The target was the N-terminal MTTase domain of ribosomal protein uS12 methylthiotransferase RimO from Thermodesulfovibrio yellowstonii.

Target sequence: KNFTVITLGCPKNTVDSRHLIDALTKEGFYYVEEFKKADFVFINTCCFINDAKEESIDEILTAAKFKIDRKLIVFGCLSKRYGKELEKEIPEIDAVFGVDEKDKIIDYIKQFSK

Starting minibinder sequence: SPTIPERKAEAENNIAWGKKALREHGDPGDPYAISLYHRLIQAFKDLLRALDEGDEEKLSKAETRVRIGKTLVVILLNQ

All structures were computed models, and the binding outcomes were predicted from them rather than measured.

The first step, S1P+E12M, ranked about level with the starting design, which remained the incumbent. Binder Ser1, in the N-terminal loop, and Glu12, in helix 1, made no persistent contact with the target, and neither did their replacements. Their position outside the interface probably explained the neutral result.

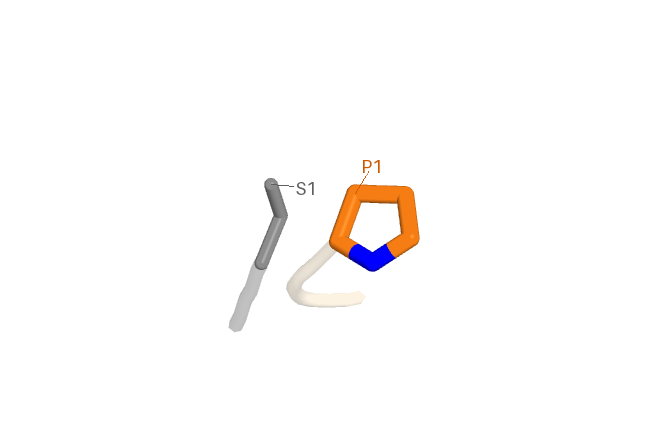
The S1P site, with the old side chain in gray and the new one in orange; target residues, blue in close-ups, are too distant to appear here. Only one of the repeated predictions is pictured each time, with dashes for its possible hydrogen bonds; a bond that most other predictions lack is treated as absent in the text.

Step 2, R67K+I75L in helix 3, was computed to be unfavorable. Binder Arg67 had rested against target Leu61, hydrogen-bonded to the Glu89 backbone and formed a salt bridge with Glu92; lysine kept only the Leu61 contact. At binder position 75, leucine preserved the packing against target Ile57, Tyr82, Glu85 and Leu86 but lost Glu89. Either substitution could have been responsible.

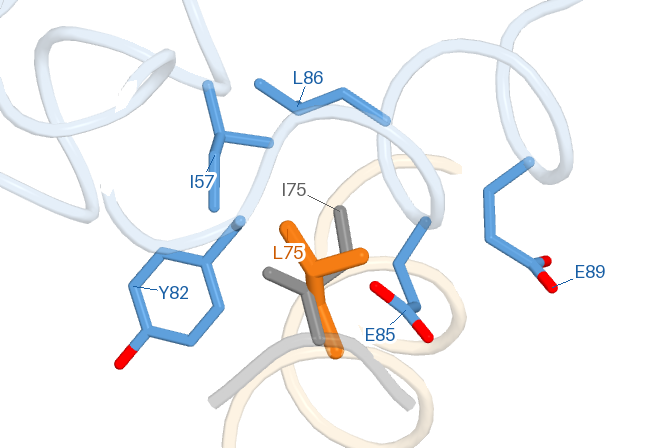
The binder's I75L substitution among target Ile57, Tyr82, Glu85, Leu86 and Glu89.

Y32F+I75K, in step 3, ranked far lower than the incumbent. No reliable binding pose emerged, so only the earlier contacts could be interpreted. Phenylalanine lacked the hydroxyl of binder Tyr32, a helix 2 residue that had hydrogen-bonded to target Glu54. Lysine introduced a charge where binder Ile75 had met target Ile57, Tyr82 and Leu86. Burying that charge was a plausible cost, although it was not tested alone.

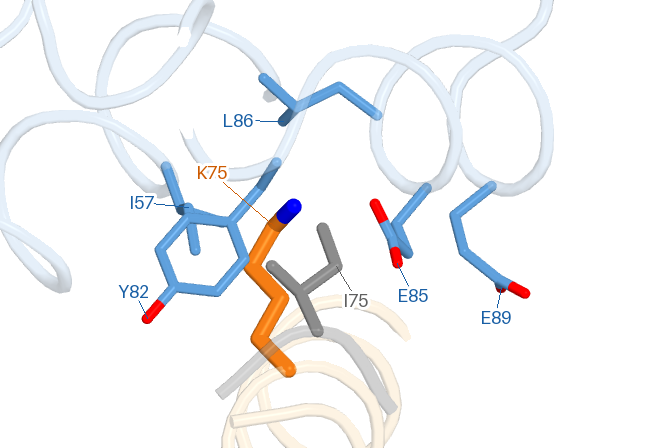
I75K superimposed on the earlier design's pose, with target Ile57, Tyr82, Glu85, Leu86 and Glu89.

Step 4 introduced T64H+I68K in helix 3, was expected to enhance affinity, and gave a new incumbent. Binder Thr64 had only grazed target Lys65, whereas His64 hydrogen-bonded to Asp58 and lay against Leu61. Binder Lys68 kept the isoleucine's contact with target Leu61 and added Asp58, while binder Ser60 gained a hydrogen bond to target Lys65. The pair probably suited this surface by offering polar partners to an acidic residue while still covering the adjacent leucine.

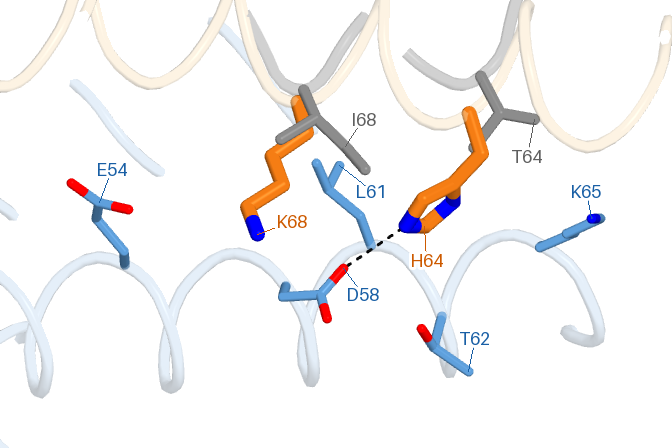
T64H+I68K facing target Glu54, Asp58, Leu61, Thr62 and Lys65.

In step 5, E63N was computed to be favorable and was carried forward with T64H+I68K. Neither residue at this helix 3 position touched the target consistently, so direct contacts did not explain the gain. Elsewhere, binder His64 gained packing against target Asp58, binder Lys68 reached Glu54, and binder Arg67 recovered its hydrogen bond to the Glu89 backbone. Binder Ile75 and Leu76 lost some packing. Removing a negative charge may have eased the approach to an acidic face of the target.

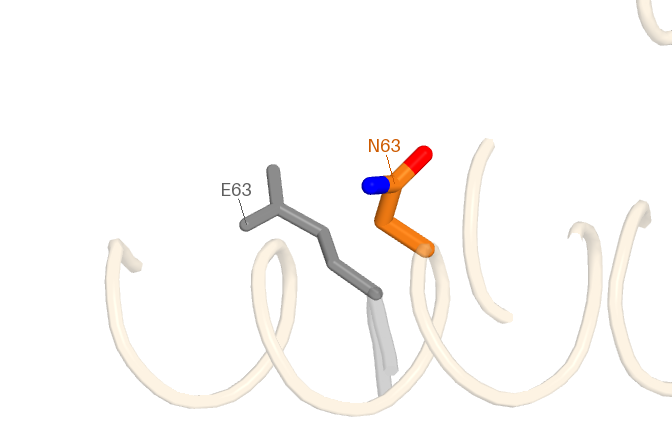
The binder's E63N substitution, with no target residue near enough to show.

R67K alone, in step 6, ranked lower than the new incumbent. Binder Lys67 again touched target Leu61 but made neither the hydrogen bond to the Glu89 backbone nor the salt bridge with Glu92, and binder Ser60 and His64 also lost contacts. Positive charge therefore seemed insufficient. Arginine's longer reach and branched guanidinium group probably allowed it to engage both partners at once.

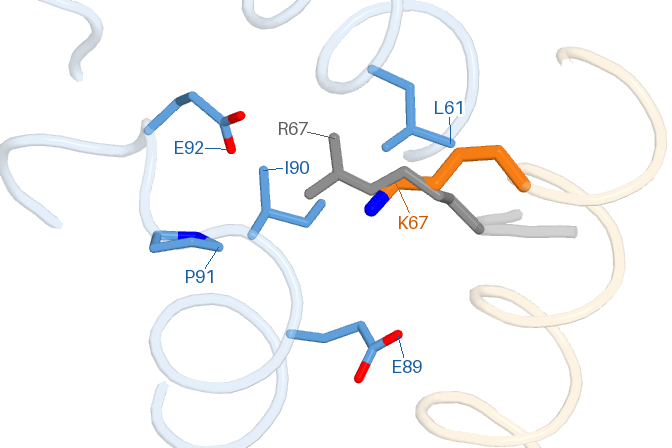
R67K beside target Leu61, Glu89, Ile90, Pro91 and Glu92.

Step 7, K68A+T71I, was computed to be roughly neutral and was not retained. In the incumbent, binder Lys68 lay along target Ile57 and formed salt bridges with Glu54 and Asp58; alanine made only marginal contact. One helical turn away, binder Ile71 kept the threonine's contacts with target Ile57 and Glu89 and added Leu61 and Ile90. The extra hydrophobic packing may have offset the lost salt bridges.

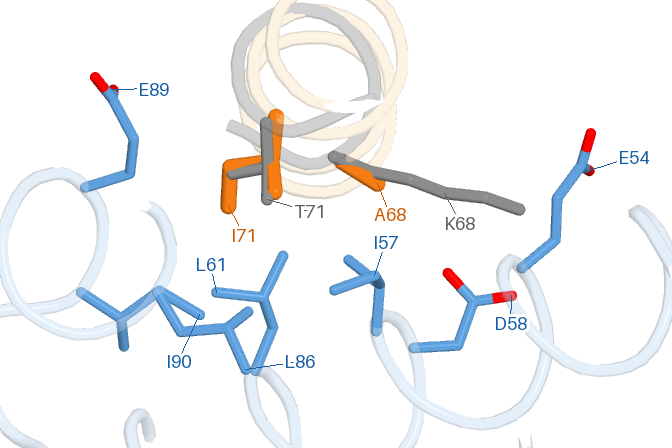
K68A+T71I with target residues including Glu54, Ile57, Asp58, Leu61 and Ile90.

The eighth step, Y32L+Q79V, was expected to reduce affinity. Binder Tyr32 had packed against target Asn50 and Glu54 and hydrogen-bonded to the latter, whereas the shorter, nonpolar leucine merely brushed Asn50. At the binder's C-terminus, Val79 gave up a faint contact with target Tyr82. The loss at position 32 looked more consequential, but the effects were not separated.

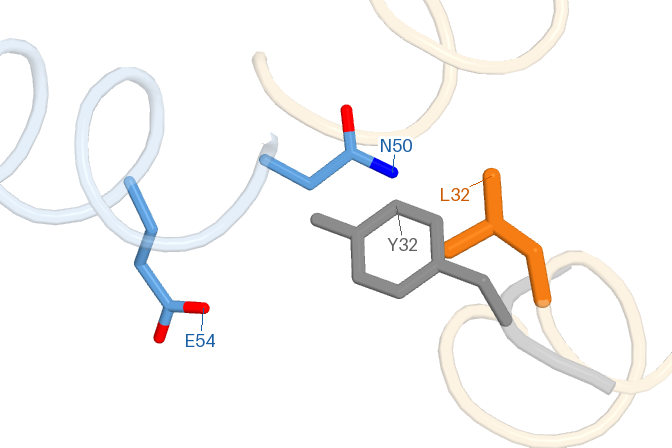
Y32L opposite target Asn50 and Glu54.

L72H, in step 9, left the ranking essentially unchanged, and the incumbent stood. In binder helix 3, histidine maintained the leucine's packing against target Glu54 and Ile57 and added a hydrogen bond to Asp58. However, binder His64 lost its own bond to Asp58, and binder Arg67 lost its bond to the Glu89 backbone. The new interaction appeared to come at the expense of existing ones.

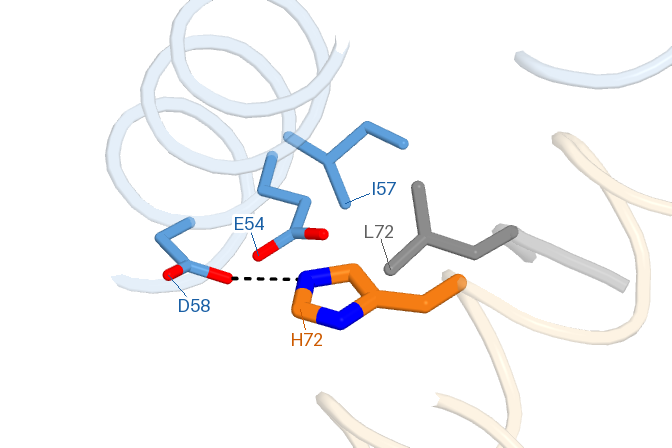
L72H alongside target Glu54, Ile57 and Asp58.

Step 10 combined K70E+N78H in helix 3 and ranked lower. Binder Lys70 had lightly touched target Glu89, and binder Asn78 had rested against Glu85; neither replacement held a stable contact. Glutamate may have been repelled by this acidic part of the target, and histidine may have fitted poorly in the asparagine's place.

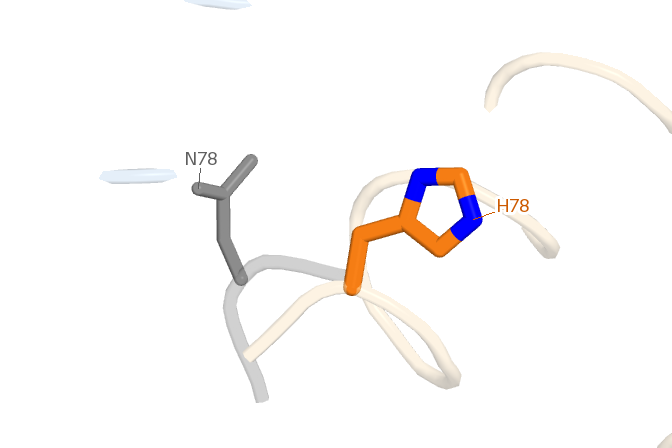
N78H with the earlier binder superimposed on the new pose and no target residue within drawing range.

In step 11, the single substitution Y32Q was computed to be unfavorable. Binder Gln32 hydrogen-bonded to target Asn50 but lost the tyrosine's packing and its bond to Glu54. A flexible polar side chain apparently could not replace a ring that both covered the surface and positioned a hydroxyl at the carboxylate.

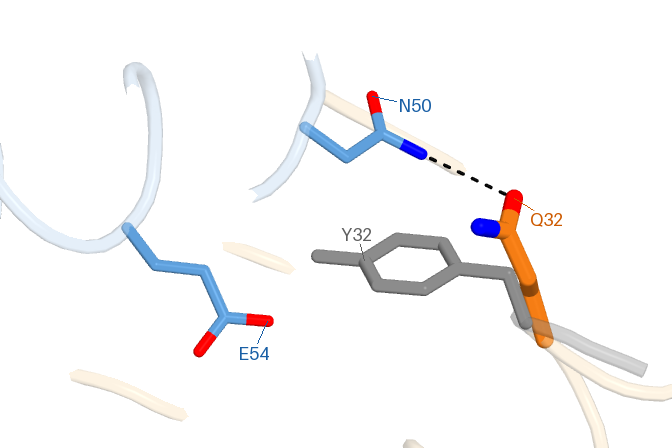
Y32Q with target Asn50 and Glu54.

Affinity was expected to fall with L36I+Q79V in step 12. Binder Leu36, in helix 2, had only skimmed target Glu54, as binder Gln79 had Tyr82, and both contacts disappeared. These small losses explained the result poorly. Binder His64, Arg67 and Lys68 also shed interactions while Ile75 gained some, suggesting a shift in how helix 3 was seated.

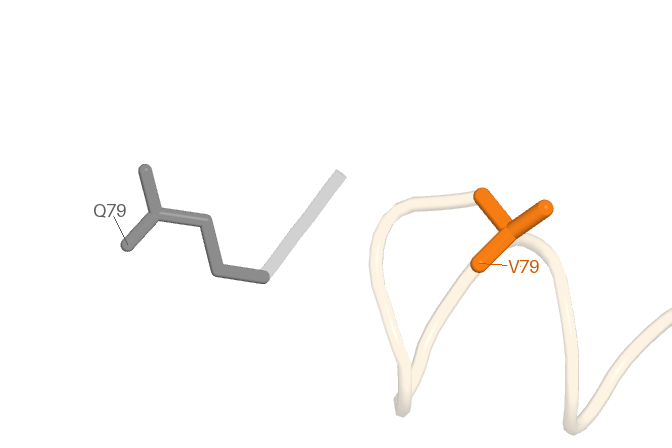
Q79V with the earlier binder overlaid on the new pose and no target residue close enough to show.

Step 13, Y32H+R39K in helix 2, ranked below the incumbent. Binder His32 hydrogen-bonded to target Asn50 and Glu54 but no longer packed against Glu54. Binder Lys39 preserved the arginine's salt bridge with that glutamate, whereas binder Lys68 lost its own. Although both substitutions were fairly conservative, together they may have disturbed the arrangement of side chains around target Glu54.

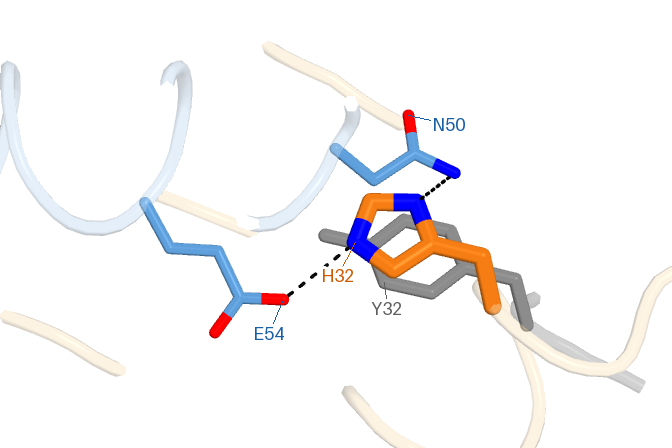
Y32H next to target Asn50 and Glu54.

Y32I, in step 14, was expected to reduce affinity. Binder Ile32 made only glancing contact with target Asn50 and none with Glu54. As with leucine, hydrophobic bulk without the tyrosine's reach or hydroxyl seemed a poor match for these polar residues.

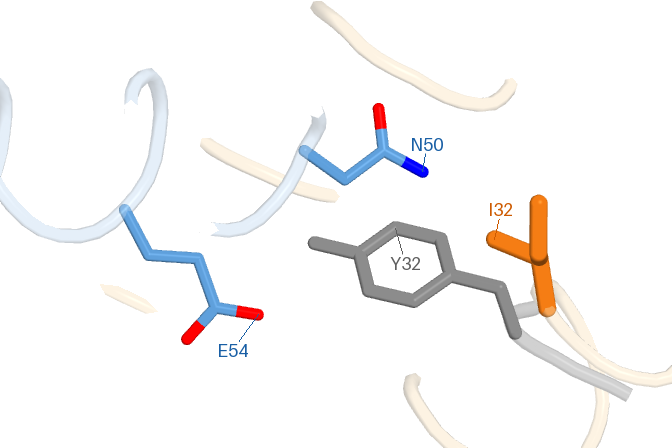
Y32I shown with target Asn50 and Glu54.

Step 15, R67Y+K70R, was computed to be strongly unfavorable. Binder Tyr67 stayed against target Leu61 but lost the polar interactions with Glu89 and Glu92, and binder Arg70 found no lasting partner. Binder Ser60 and His64 lost contacts as well. The pattern resembled that of R67K, again suggesting a need for arginine at position 67, although the larger penalty could not be assigned to either substitution.

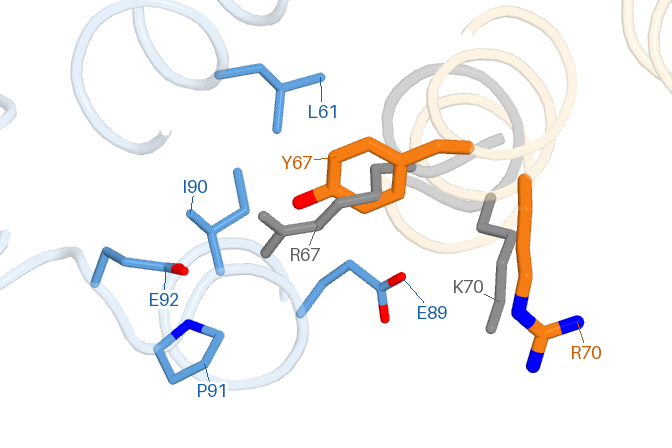
R67Y+K70R near target Leu61, Glu89, Ile90, Pro91 and Glu92.

With Y32S, in step 16, the design ranked lower. Binder Ser32 made no sustained contact with the target. Serine retained a hydroxyl but was presumably too short to bring it to target Glu54 or to cover Asn50, and new contacts by binder Ile75 and Leu76 did not compensate.

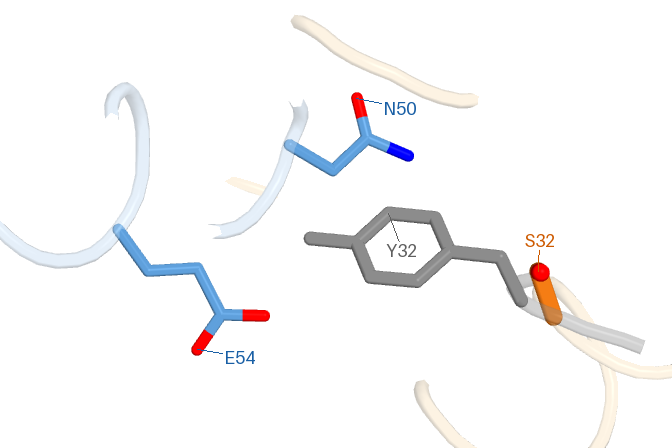
Y32S across from target Asn50 and Glu54.

In step 17, L59M+K68R was computed to be unfavorable. Binder position 59, in helix 3, remained out of contact. Binder Arg68 kept the salt bridges with target Glu54 and Asp58 but lost the lysine's packing against Glu54 and Ile57, and the hydrogen bonds from binder Ser60 and His64 disappeared. The bulkier guanidinium may have crowded His64 away from target Asp58, though an effect of L59M was not excluded.

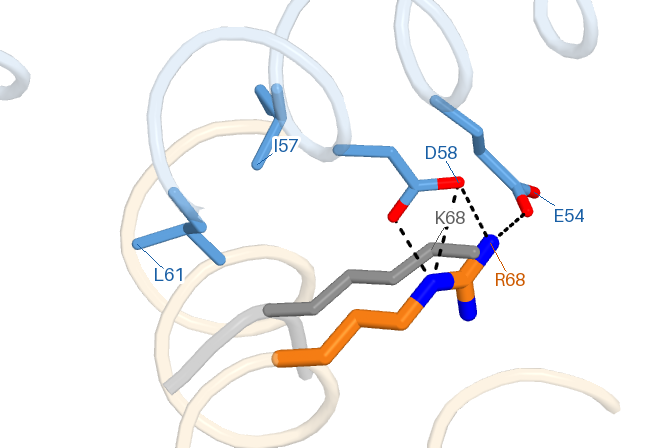
K68R among target Glu54, Ile57, Asp58 and Leu61.

H64N+T71Y, in step 18, was expected to reduce affinity sharply. Binder Asn64 lost the histidine's contacts with target Asp58 and Leu61. Binder Tyr71 touched target Leu61, Glu89 and Ile90 but left Ile57, while binder Arg67 lost its Leu61 packing and Glu92 salt bridge. Since isoleucine at position 71 had been tolerated in another pairing, the larger ring may have displaced Arg67, compounding the loss at position 64.

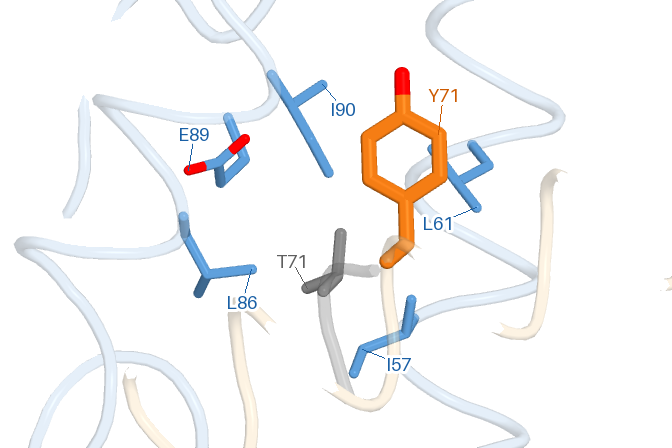
T71Y with target Ile57, Leu61, Leu86, Glu89 and Ile90.

Step 19, K68E+Q79M, ranked lower. Binder Glu68 replaced the salt bridges to target Glu54 and Asp58 with a negative charge close to Asp58, and binder Met79 lost the slight contact with target Tyr82. Charge repulsion was the likelier cause, although neither substitution was examined alone.

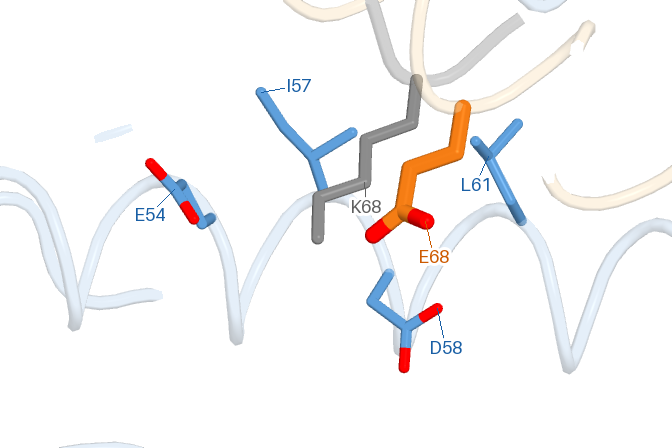
K68E facing target Glu54, Ile57, Asp58 and Leu61.

The best design overall was the incumbent from step 5, which carried E63N+T64H+I68K. It ranked far higher than the starting design, and its interface was predicted with confidence.

Final sequence: SPTIPERKAEAENNIAWGKKALREHGDPGDPYAISLYHRLIQAFKDLLRALDEGDEEKLSKANHRVRKGKTLVVILLNQ

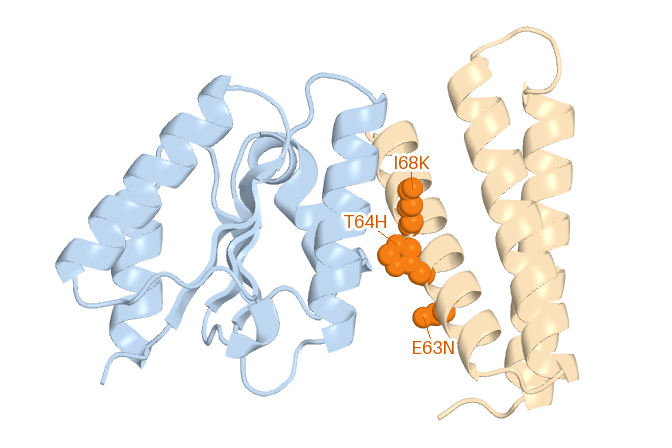
The final complex, with the target in pale blue, the binder in pale orange and the side chains that differ from the start as orange spheres.

Taken together, the predictions favored a binder that covered target Ile57 and Leu61 while supplying positive charges and hydrogen bonds to the surrounding acidic residues. Helix 3 carried most of the interface. Its preferred residues were arginine at position 67, linking the target's Glu89 backbone and Glu92; lysine at 68, pairing with target Glu54 and Asp58; and histidine at 64, bonding to Asp58. The evidence for the latter two came only from paired substitutions. Neutral asparagine was preferred to glutamate at position 63, despite making no direct contact. In helix 2, the predictions favored tyrosine at 32, whose ring and hydroxyl engaged target Asn50 and Glu54, with binder Arg39 also pairing with that glutamate.

Binder Thr71, Leu72, Val74, Ile75 and Asn78 provided medium-sized side chains for packing across target Ile57, Tyr82, Glu85 and Glu89, and binder Ser60 added a hydrogen bond to target Lys65. The predictions argued most directly against smaller or aliphatic residues at binder position 32 and against replacing Arg67, even with lysine. Paired substitutions further suggested avoiding negative charge at positions 68 and 70, a large aromatic ring at 71 and a buried charge at 75.